A binder at this site on a bacterial acyl-CoA thioesterase faces a chemically mixed surface. Strands, loops and helix ends place nonpolar patches beside charged side chains and exposed backbone, so the problem is to cover the greasy parts without depriving the polar groups of hydrogen-bond partners. All structures and outcomes here are computed predictions, with no laboratory measurement behind them.

Target sequence: MTTPAMAESHTFRHAVPIQIRFNDIDMMGHINNAKIQEYFDIGRVHYFMNLFGELFDGELALVIASNKTDFFYPVLFAHSVEVRTTIYHFGNKSLKMLQQICLVGDGSVVSSCDSVLVCFRKDTKETASIPAEWKETVEKFEGR

Starting binder, a nanobody (VHH) of 112 residues: EVQLVESGGGLVQAGGSLRLSCVASGIDIDFNSIAWYRQPPGNERDWVATIMPRVTFYADSVKGRFTVSRDNAKNTLYLQMNSLEPEDTATYYCWDSVNKIWGQGTLVTVSS

Co-folded model of the target and the binder:
Amino acid sequence: MTTPAMAESHTFRHAVPIQIRFNDIDMMGHINNAKIQEYFDIGRVHYFMNLFGELFDGELALVIASNKTDFFYPVLFAHSVEVRTTIYHFGNKSLKMLQQICLVGDGSVVSSCDSVLVCFRKDTKETASIPAEWKETVEKFEGR
Amino acid sequence: EVQLVESGGGLVQAGGSLRLSCVASGIDIDFNSIAWYRQPPGNERDWVATIMPRVTFYADSVKGRFTVSRDNAKNTLYLQMNSLEPEDTATYYCWDSVNKIWGQGTLVTVSS
Repeated sequence: MTTPAMAESHTFRHAVPIQIRFNDIDMMGHINNAKIQEYFDIGRVHYFMNLFGELFDGELALVIASNKTDFFYPVLFAHSVEVRTTIYHFGNKSLKMLQQICLVGDGSVVSSCDSVLVCFRKDTKETASIPAEWKETVEKFEGR
Repeated sequence: EVQLVESGGGLVQAGGSLRLSCVASGIDIDFNSIAWYRQPPGNERDWVATIMPRVTFYADSVKGRFTVSRDNAKNTLYLQMNSLEPEDTATYYCWDSVNKIWGQGTLVTVSS
């Protein structure tokens, strides 16, 4: 199985370990795909909390407009996994985020999620420009 | 070359305390997500704690007893372990997910 080329070209500085719960597994002993999506959500929330301290406390919010999730290998209860997250592109009102779920140890990528998030004003529900300070904070964290 | 070197393990009585160190070279710990894991004898490695630039978080089994901190001048991560129990017996490792590197580990034995 080959890792997507975009995922291979990015360095991840943010990783959140996932504590797998017994209720996360299916009858086959595998983590079901809905739970894999929840793990990506956890990684995304922690990424924003780590960078900005408080998420969505101001007038602006980020919401997922689209994502593509690939499932490369099953995840078992005995595995140790982490969610890696990076923002790799800023548009005017949107950003692109790449996430991977990886096995701790050898670093094998078992799933990936490529997302587009759009910036909105909470009160008007209109799209808004991403503040320059958000971009600067991310780029400083990522070493760009 | 990226390296992580753990130290500070040893034998301690239940209820005691121990402080582990993880010295990093070739990376700047200010910006990376670094974690502590532990491997009990005969078992798989379990996550213990993670430190990031702005947040730390802990496995449920160690919350309130273990504290992660860092000394940026020494590029060193610390794990303060208090109220140790025999179940905390394990080899403790640092993990850098960016470079996919483990340290060599340091053994902690908690006697009853």

Residues are numbered sequentially along each chain, not by an antibody scheme. Each design is made from the best design so far and compared with it.

## Design 1: R54K

In the R54K variant, predicted recognition of the target is about equal to that of the starting design. The binder's Arg54, in CDR2, lies against target Asn50 and Leu51 near the end of a helix and hydrogen-bonds to the backbone of both. Lysine keeps the bond to the Leu51 backbone and the bond from its own backbone to Asn50, but loses the one to the Asn50 backbone and the packing against Leu51. Helix ends of this kind expose carbonyl oxygens, which probably suit either long, positively charged side chain. The change is not kept.

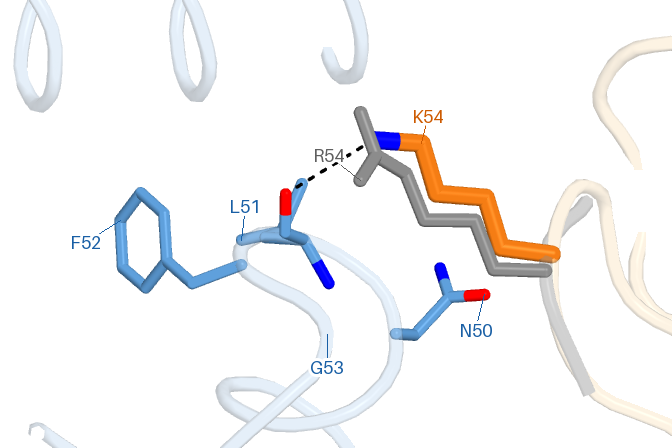
R54K beside target Asn50, Leu51, Phe52 and Gly53, with the old side chain in gray, the new one in orange and the target's residues in blue. Here and below, any dashes link polar atoms that lie close in one sampled model; some don't hold up in repeat predictions, and the text doesn't count them.

## Design 2: R54L

R54L on the binder takes predicted binding down from the starting design. Leucine has no charge and no side-chain donor, so it cannot reproduce arginine's bonds to the backbone of target Asn50 and Leu51. That loss is a likely cause, although the variant cannot be placed reliably on the target and its contacts are unknown. Arg54 stays.

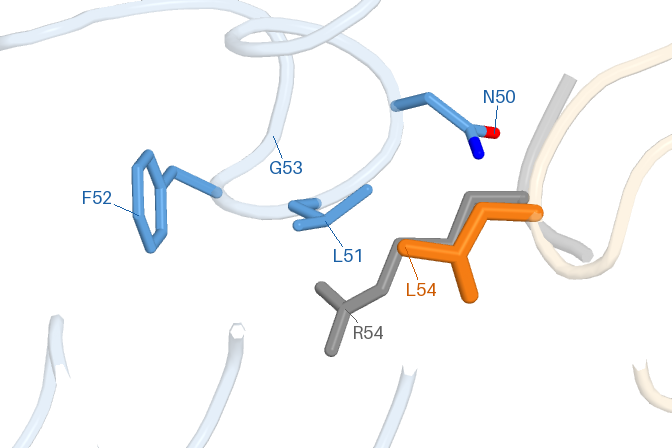
R54L with target residues Asn50 to Gly53.

## Design 3: F31R+P53V

The prediction for F31R+P53V is an improvement. In CDR1, Phe31 only grazes target Arg13, Lys140 and Phe141. Arg31 rests against Arg13 and Phe141 and hydrogen-bonds to the backbone of Lys140 and Phe141, though it brings its positive charge close to that of Arg13. In CDR2, Val53 retains proline's contact with target Phe141 and adds both packing and a backbone hydrogen bond to Asn50, plausibly because valine has the backbone NH that proline lacks.

Nearby, the binder's Asn32 gains a hydrogen bond to target Arg13, and Ser33 gains one to that residue's backbone. Neither change is tested alone, so the credit belongs to the pair, and both are carried forward.

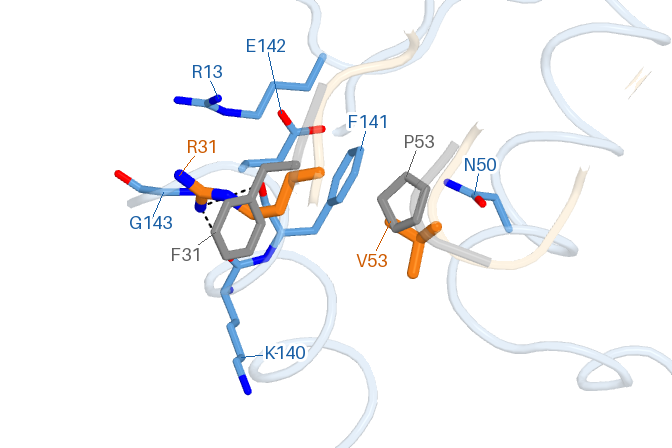
F31R+P53V among target Arg13, Asn50, Lys140 and Phe141.

## Design 4: N32Y

The N32Y variant, modelled with the target, appears to be a much weaker binder than the best design so far. It replaces the small CDR1 amide that hydrogen-bonds to target Arg13 with a large aromatic ring. No dependable complex emerges, so loss of that bond, perhaps with added crowding, is only an inferred cause. Asn32 is retained.

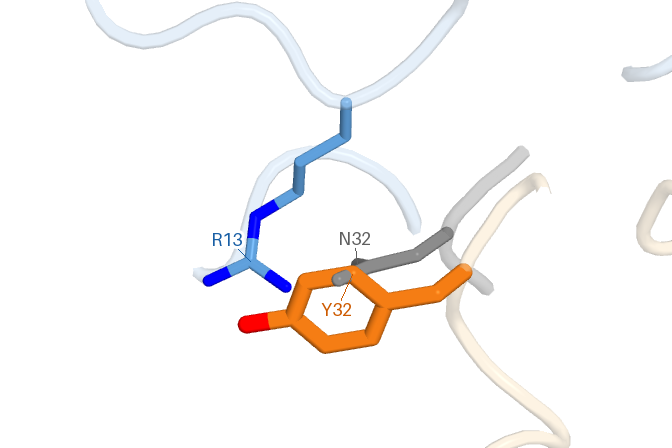
N32Y next to target Arg13.

## Design 5: R31Y+S97L

In the R31Y+S97L variant, recognition of the target is predicted to be poorer than in the best design so far. Tyrosine replaces the arginine that bonds to the backbone of target Lys140 and Phe141. In CDR3, leucine removes the Ser97 hydroxyl that bonds to target Glu82, offering the carboxylate only hydrocarbon. The new binding arrangement is uncertain, and either change or both could be responsible. Neither is kept.

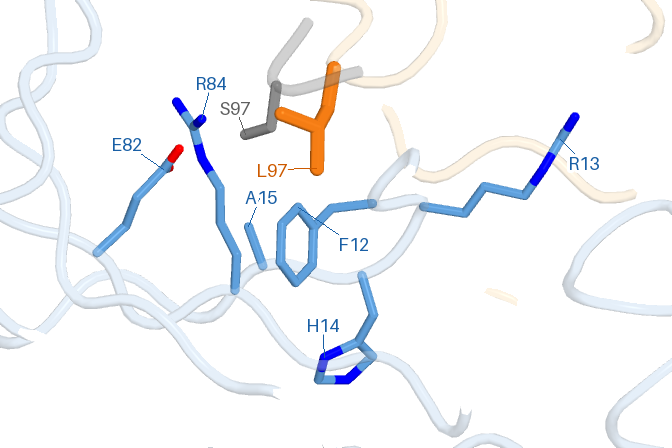
The S97L change, with target Arg13, His14, Glu82 and Arg84 among the residues drawn.

## Design 6: V55L

With V55L on the binder, computed binding is up on the best design so far. Val55, in CDR2, makes only glancing contact with target Asn50. Leucine, longer by a carbon, settles against His46, Met49 and Asn50 along the target helix, and its backbone hydrogen-bonds to Asn50. The neighbouring binder residue Arg54 also gains contact with target Gly53. The extra reach seems to cover helix surface that valine leaves open. Leu55 is carried forward with Arg31 and Val53.

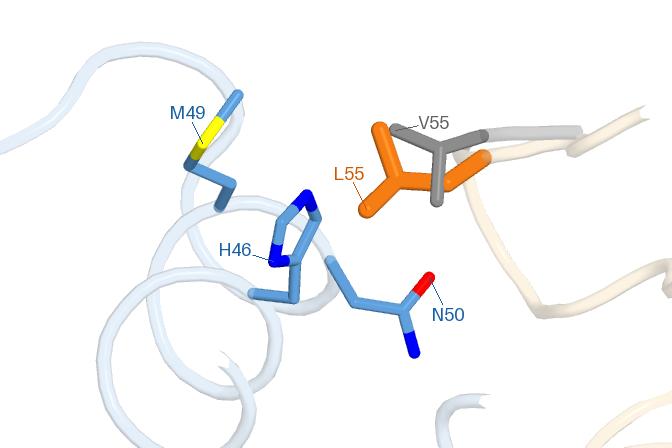
V55L against target His46, Met49 and Asn50.

## Design 7: M52I

M52I amounts to a predicted setback. The binder's Met52, in CDR2, spans target His14 and Val16 on a strand and Asn50 on the helix. Isoleucine keeps the strand contacts but exchanges the packing against Asn50 for a backbone hydrogen bond.

Other binder residues lose contacts: Ser33 no longer rests on target His14, Val53 loses its backbone bond to Asn50, and Arg54 loses its bond to the Leu51 backbone. A new salt bridge from binder Asp60 to target Arg21 evidently does not compensate. Flexible, unbranched methionine may fit between strand and helix in a way that β-branched isoleucine cannot without shifting its neighbours. Met52 stays.

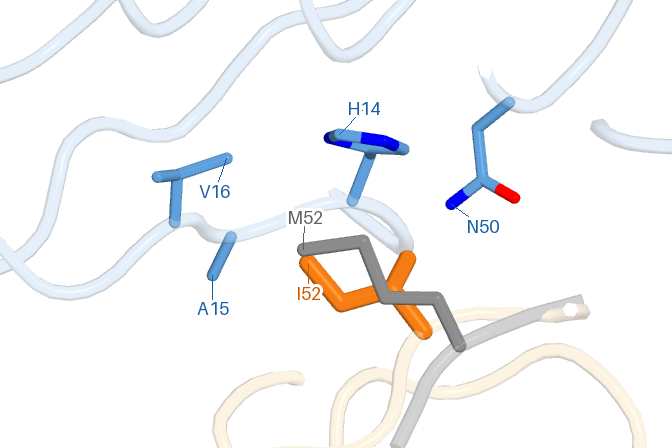
M52I with target His14, Ala15, Val16 and Asn50.

## Design 8: T50K+L55R

Modelled with the target, the T50K+L55R variant looks like a far weaker binder. In the best design so far, the binder's Thr50 in CDR2 sits against target Pro17, while Leu55 covers His46, Met49 and Asn50. Both changes put long, charged side chains where shorter, neutral ones provide packing, which could cause crowding or bury charge without a partner. There is no trustworthy model of the complex and no separate test of either change. Both are dropped.

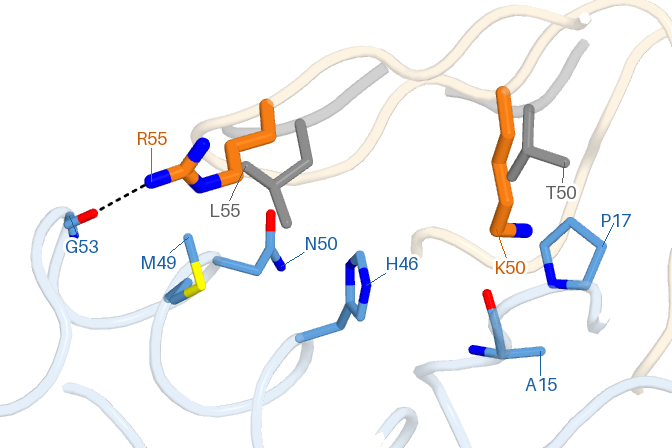
T50K+L55R near target Pro17, His46, Met49 and Asn50.

## Design 9: R54S

In the R54S variant, predicted recognition is far poorer than in the best design so far. The binder's Arg54 now lies along target Asn50, Leu51, Phe52 and Gly53 while bonding to the backbone of Asn50 and Leu51. Serine can donate a hydrogen bond, but it is uncharged and probably too short to reach the same groups. Its contacts cannot be assigned with confidence, yet the result suggests that polarity alone is not enough here. Arg54 is retained.

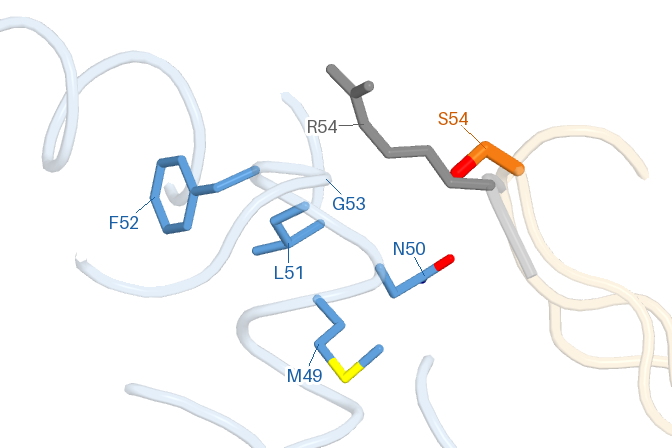
R54S laid onto the earlier design's pose, beside target residues Met49 to Gly53.

## Design 10: V98A

V98A on the binder moves predicted binding up from the best design so far. Val98, in CDR3, leans on target Arg13, whereas alanine only skims Thr11, Phe12 and Arg13. The contacts do not explain the gain. A smaller side chain might leave more room for Arg13, which CDR1 also engages, but this is conjecture. Ala98 is carried forward.

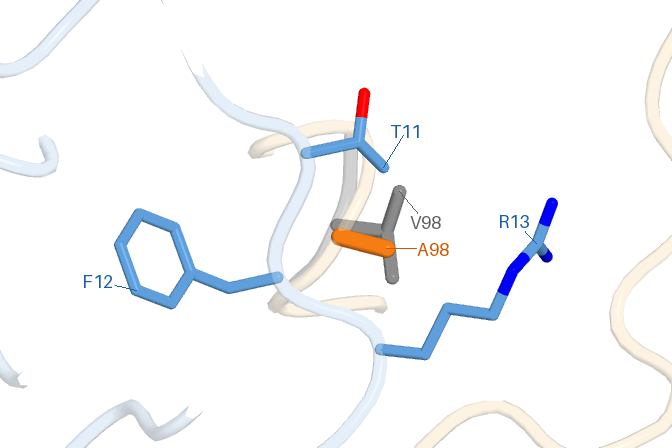
V98A beside target Thr11, Phe12 and Arg13.

## Design 11: S33R

For S33R, the computed result is a large setback. Ser33 holds CDR1 close to the target, making a backbone-to-backbone hydrogen bond with Arg13, bonding further to the backbone of Arg13 and Ala15, and fitting against His14 and Ala15. Such a close approach suits a small hydroxyl side chain and probably leaves no space for arginine, though the variant yields no reliable structure to confirm it. Ser33 stays.

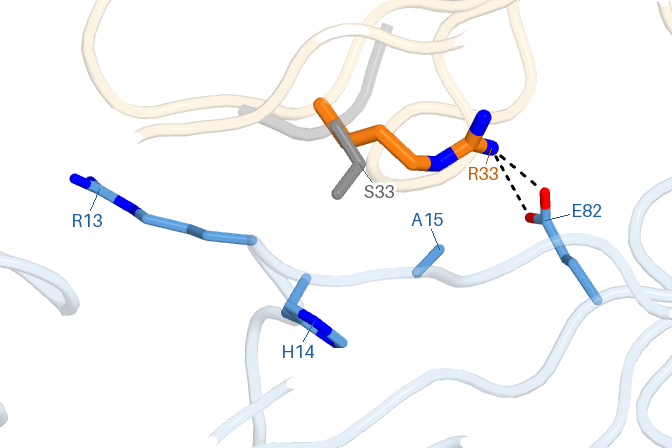
S33R with target Arg13, His14, Ala15 and Glu82.

## Design 12: K100R

The K100R variant, modelled in complex with the target, seems to bind about as well as the best design so far. Lys100, in CDR3, contacts target Arg84 and Gly107, with its charge near that of Arg84. Arginine keeps the Gly107 contact and adds a hydrogen bond to its backbone, but gives up packing against Arg84. The like charges remain close, and the gain and loss may simply cancel. Lys100 is retained.

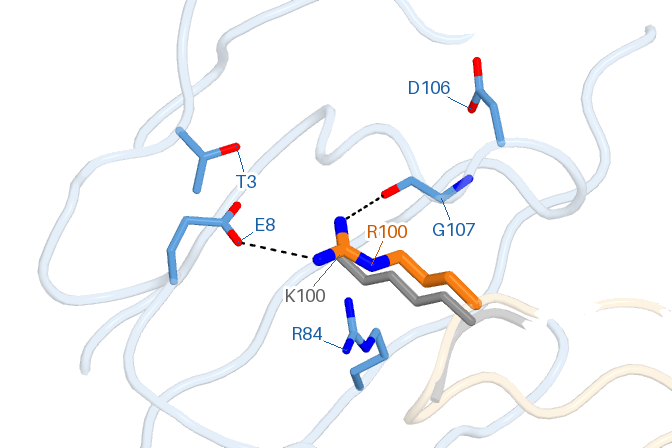
K100R near target Arg84, Asp106 and Gly107.

## Design 13: N32E+S97N

In the N32E+S97N variant, recognition is expected to be much poorer than in the best design so far. Both changes alter a hydrogen-bonding residue: binder Asn32 pairs with target Arg13, and binder Ser97 with target Glu82. Glutamate could in principle form a salt bridge with arginine, and asparagine could still donate to Glu82, but each is longer than the residue it replaces and may spoil the geometry. With the complex unresolved and the changes made together, the cause remains open. Neither is kept.

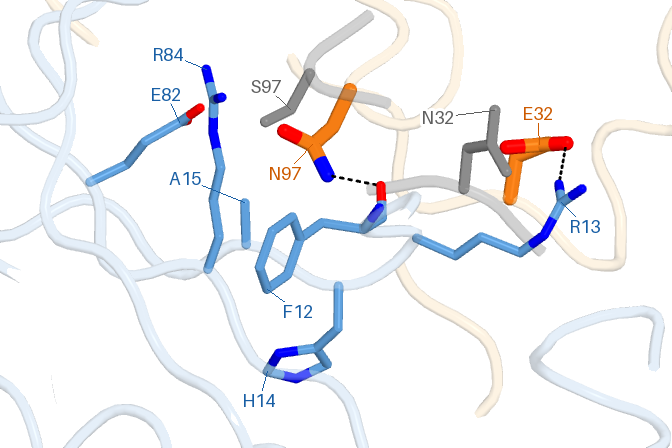
N32E+S97N among target Arg13, His14, Glu82 and Arg84.

## Design 14: N32S

N32S on the binder sends predicted binding sharply down from the best design so far. The shorter serine loses the hydrogen bond to target Arg13 and hardly reaches that residue at all. Since the larger tyrosine also fares badly, the position appears to depend on the particular length and geometry of the asparagine amide. Asn32 stays.

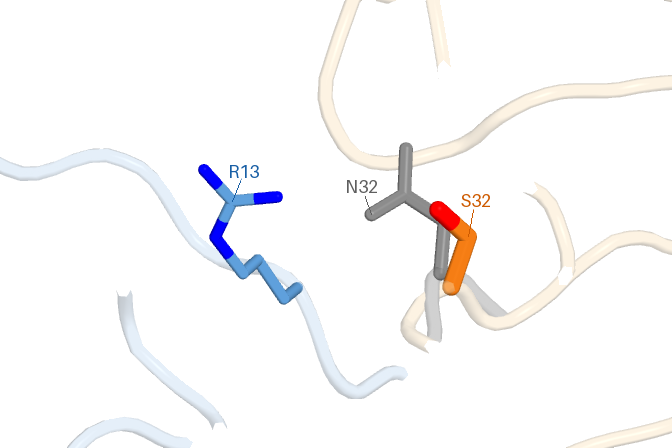
N32S next to target Arg13.

## Design 15: R54W

R54W comes out as a large predicted setback. Tryptophan offers ample surface and a ring NH, but it is rigid and neutral, and seems unable to stand in for arginine at the backbone of target Asn50 and Leu51. Its actual placement is uncertain. Together with lysine, leucine and serine, it suggests that flexible reach and a positive tip matter more here than size. The change is dropped.

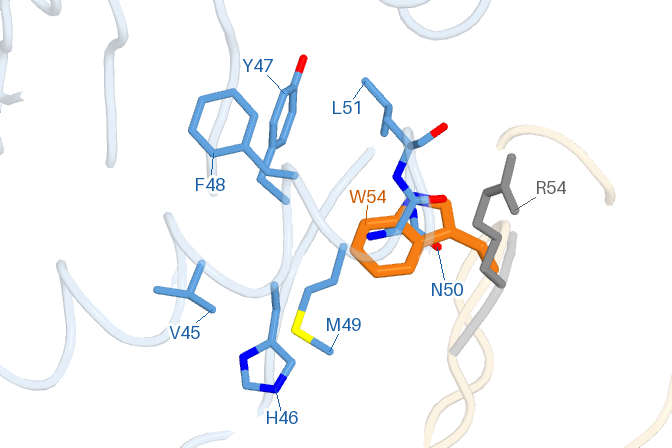
R54W laid onto the earlier design's pose, with target residues Val45 to Leu51.

## Design 16: R31D+R54L

The R31D+R54L variant is modelled as a far weaker binder than the best design so far, and no convincing complex forms. It removes the arginines that bond to the target backbone at Phe141 and at Asn50 and Leu51. Aspartate might complement the charge of target Arg13, but it cannot donate a side-chain hydrogen bond to a carbonyl. R54L alone is unfavorable in the starting design and probably contributes here, while the share of R31D is unknown. Neither change is kept.

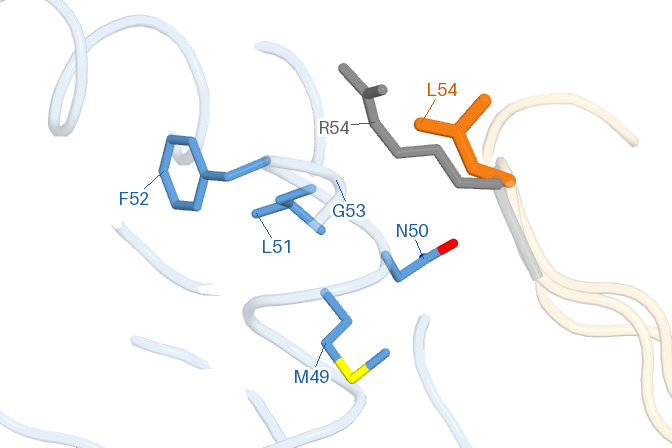
The R54L change laid onto the earlier design's pose, beside target residues Met49 to Gly53.

## What the target wants

The best design overall is design 10, which carries F31R+P53V+V55L+V98A. It is predicted to bind far better than the starting nanobody, and its interface is modelled with confidence.

Final sequence: EVQLVESGGGLVQAGGSLRLSCVASGIDIDRNSIAWYRQPPGNERDWVATIMVRLTFYADSVKGRFTVSRDNAKNTLYLQMNSLEPEDTATYYCWDSANKIWGQGTLVTVSS

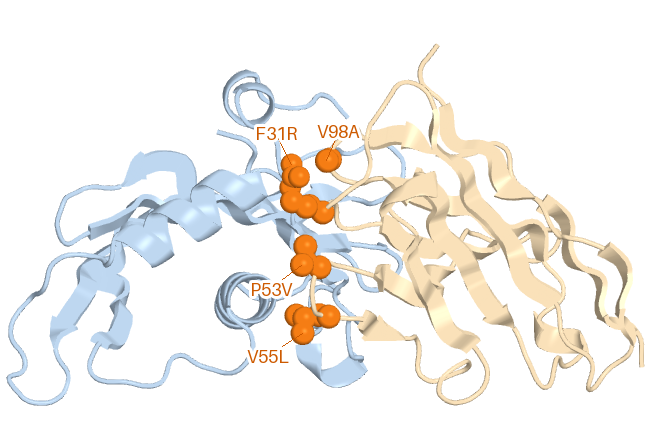
The whole final complex, with the target in pale blue, the binder in pale orange and the side chains that differ from the start as orange spheres.

In CDR1, the predictions favor small, precisely placed polar residues: Asn32 to hydrogen-bond with target Arg13, and Ser33 to meet the backbone of Arg13 and Ala15. Binder Arg31 and Val53 are favored as a pair, both contacting target Phe141.

In CDR2, they favor flexible Met52 between the target's strand and helix, and Leu55 reaching across target His46, Met49 and Asn50. Position 54 calls for a long, positive hydrogen-bond donor at the helix end, with lysine about equal to arginine in the starting design.

In CDR3, the preferred design has a small alanine at 98, with Trp95 and Ser97 bonding to target Glu82, while position 100 accepts lysine or arginine. The binder's Tyr37, Trp95 and Trp102 cover target Val104, and its Trp47 covers Pro17 and Gln19, although none of these aromatics is varied.

The predictions argue against bulk at binder position 33, replacing Asn32, isoleucine at 52, neutral residues at 54, and positive charges introduced together at 50 and 55. They also caution against choosing by charge alone: both designs that introduce an acid near target Arg13 fare badly, each alongside another change, whereas the favored design keeps an arginine beside it.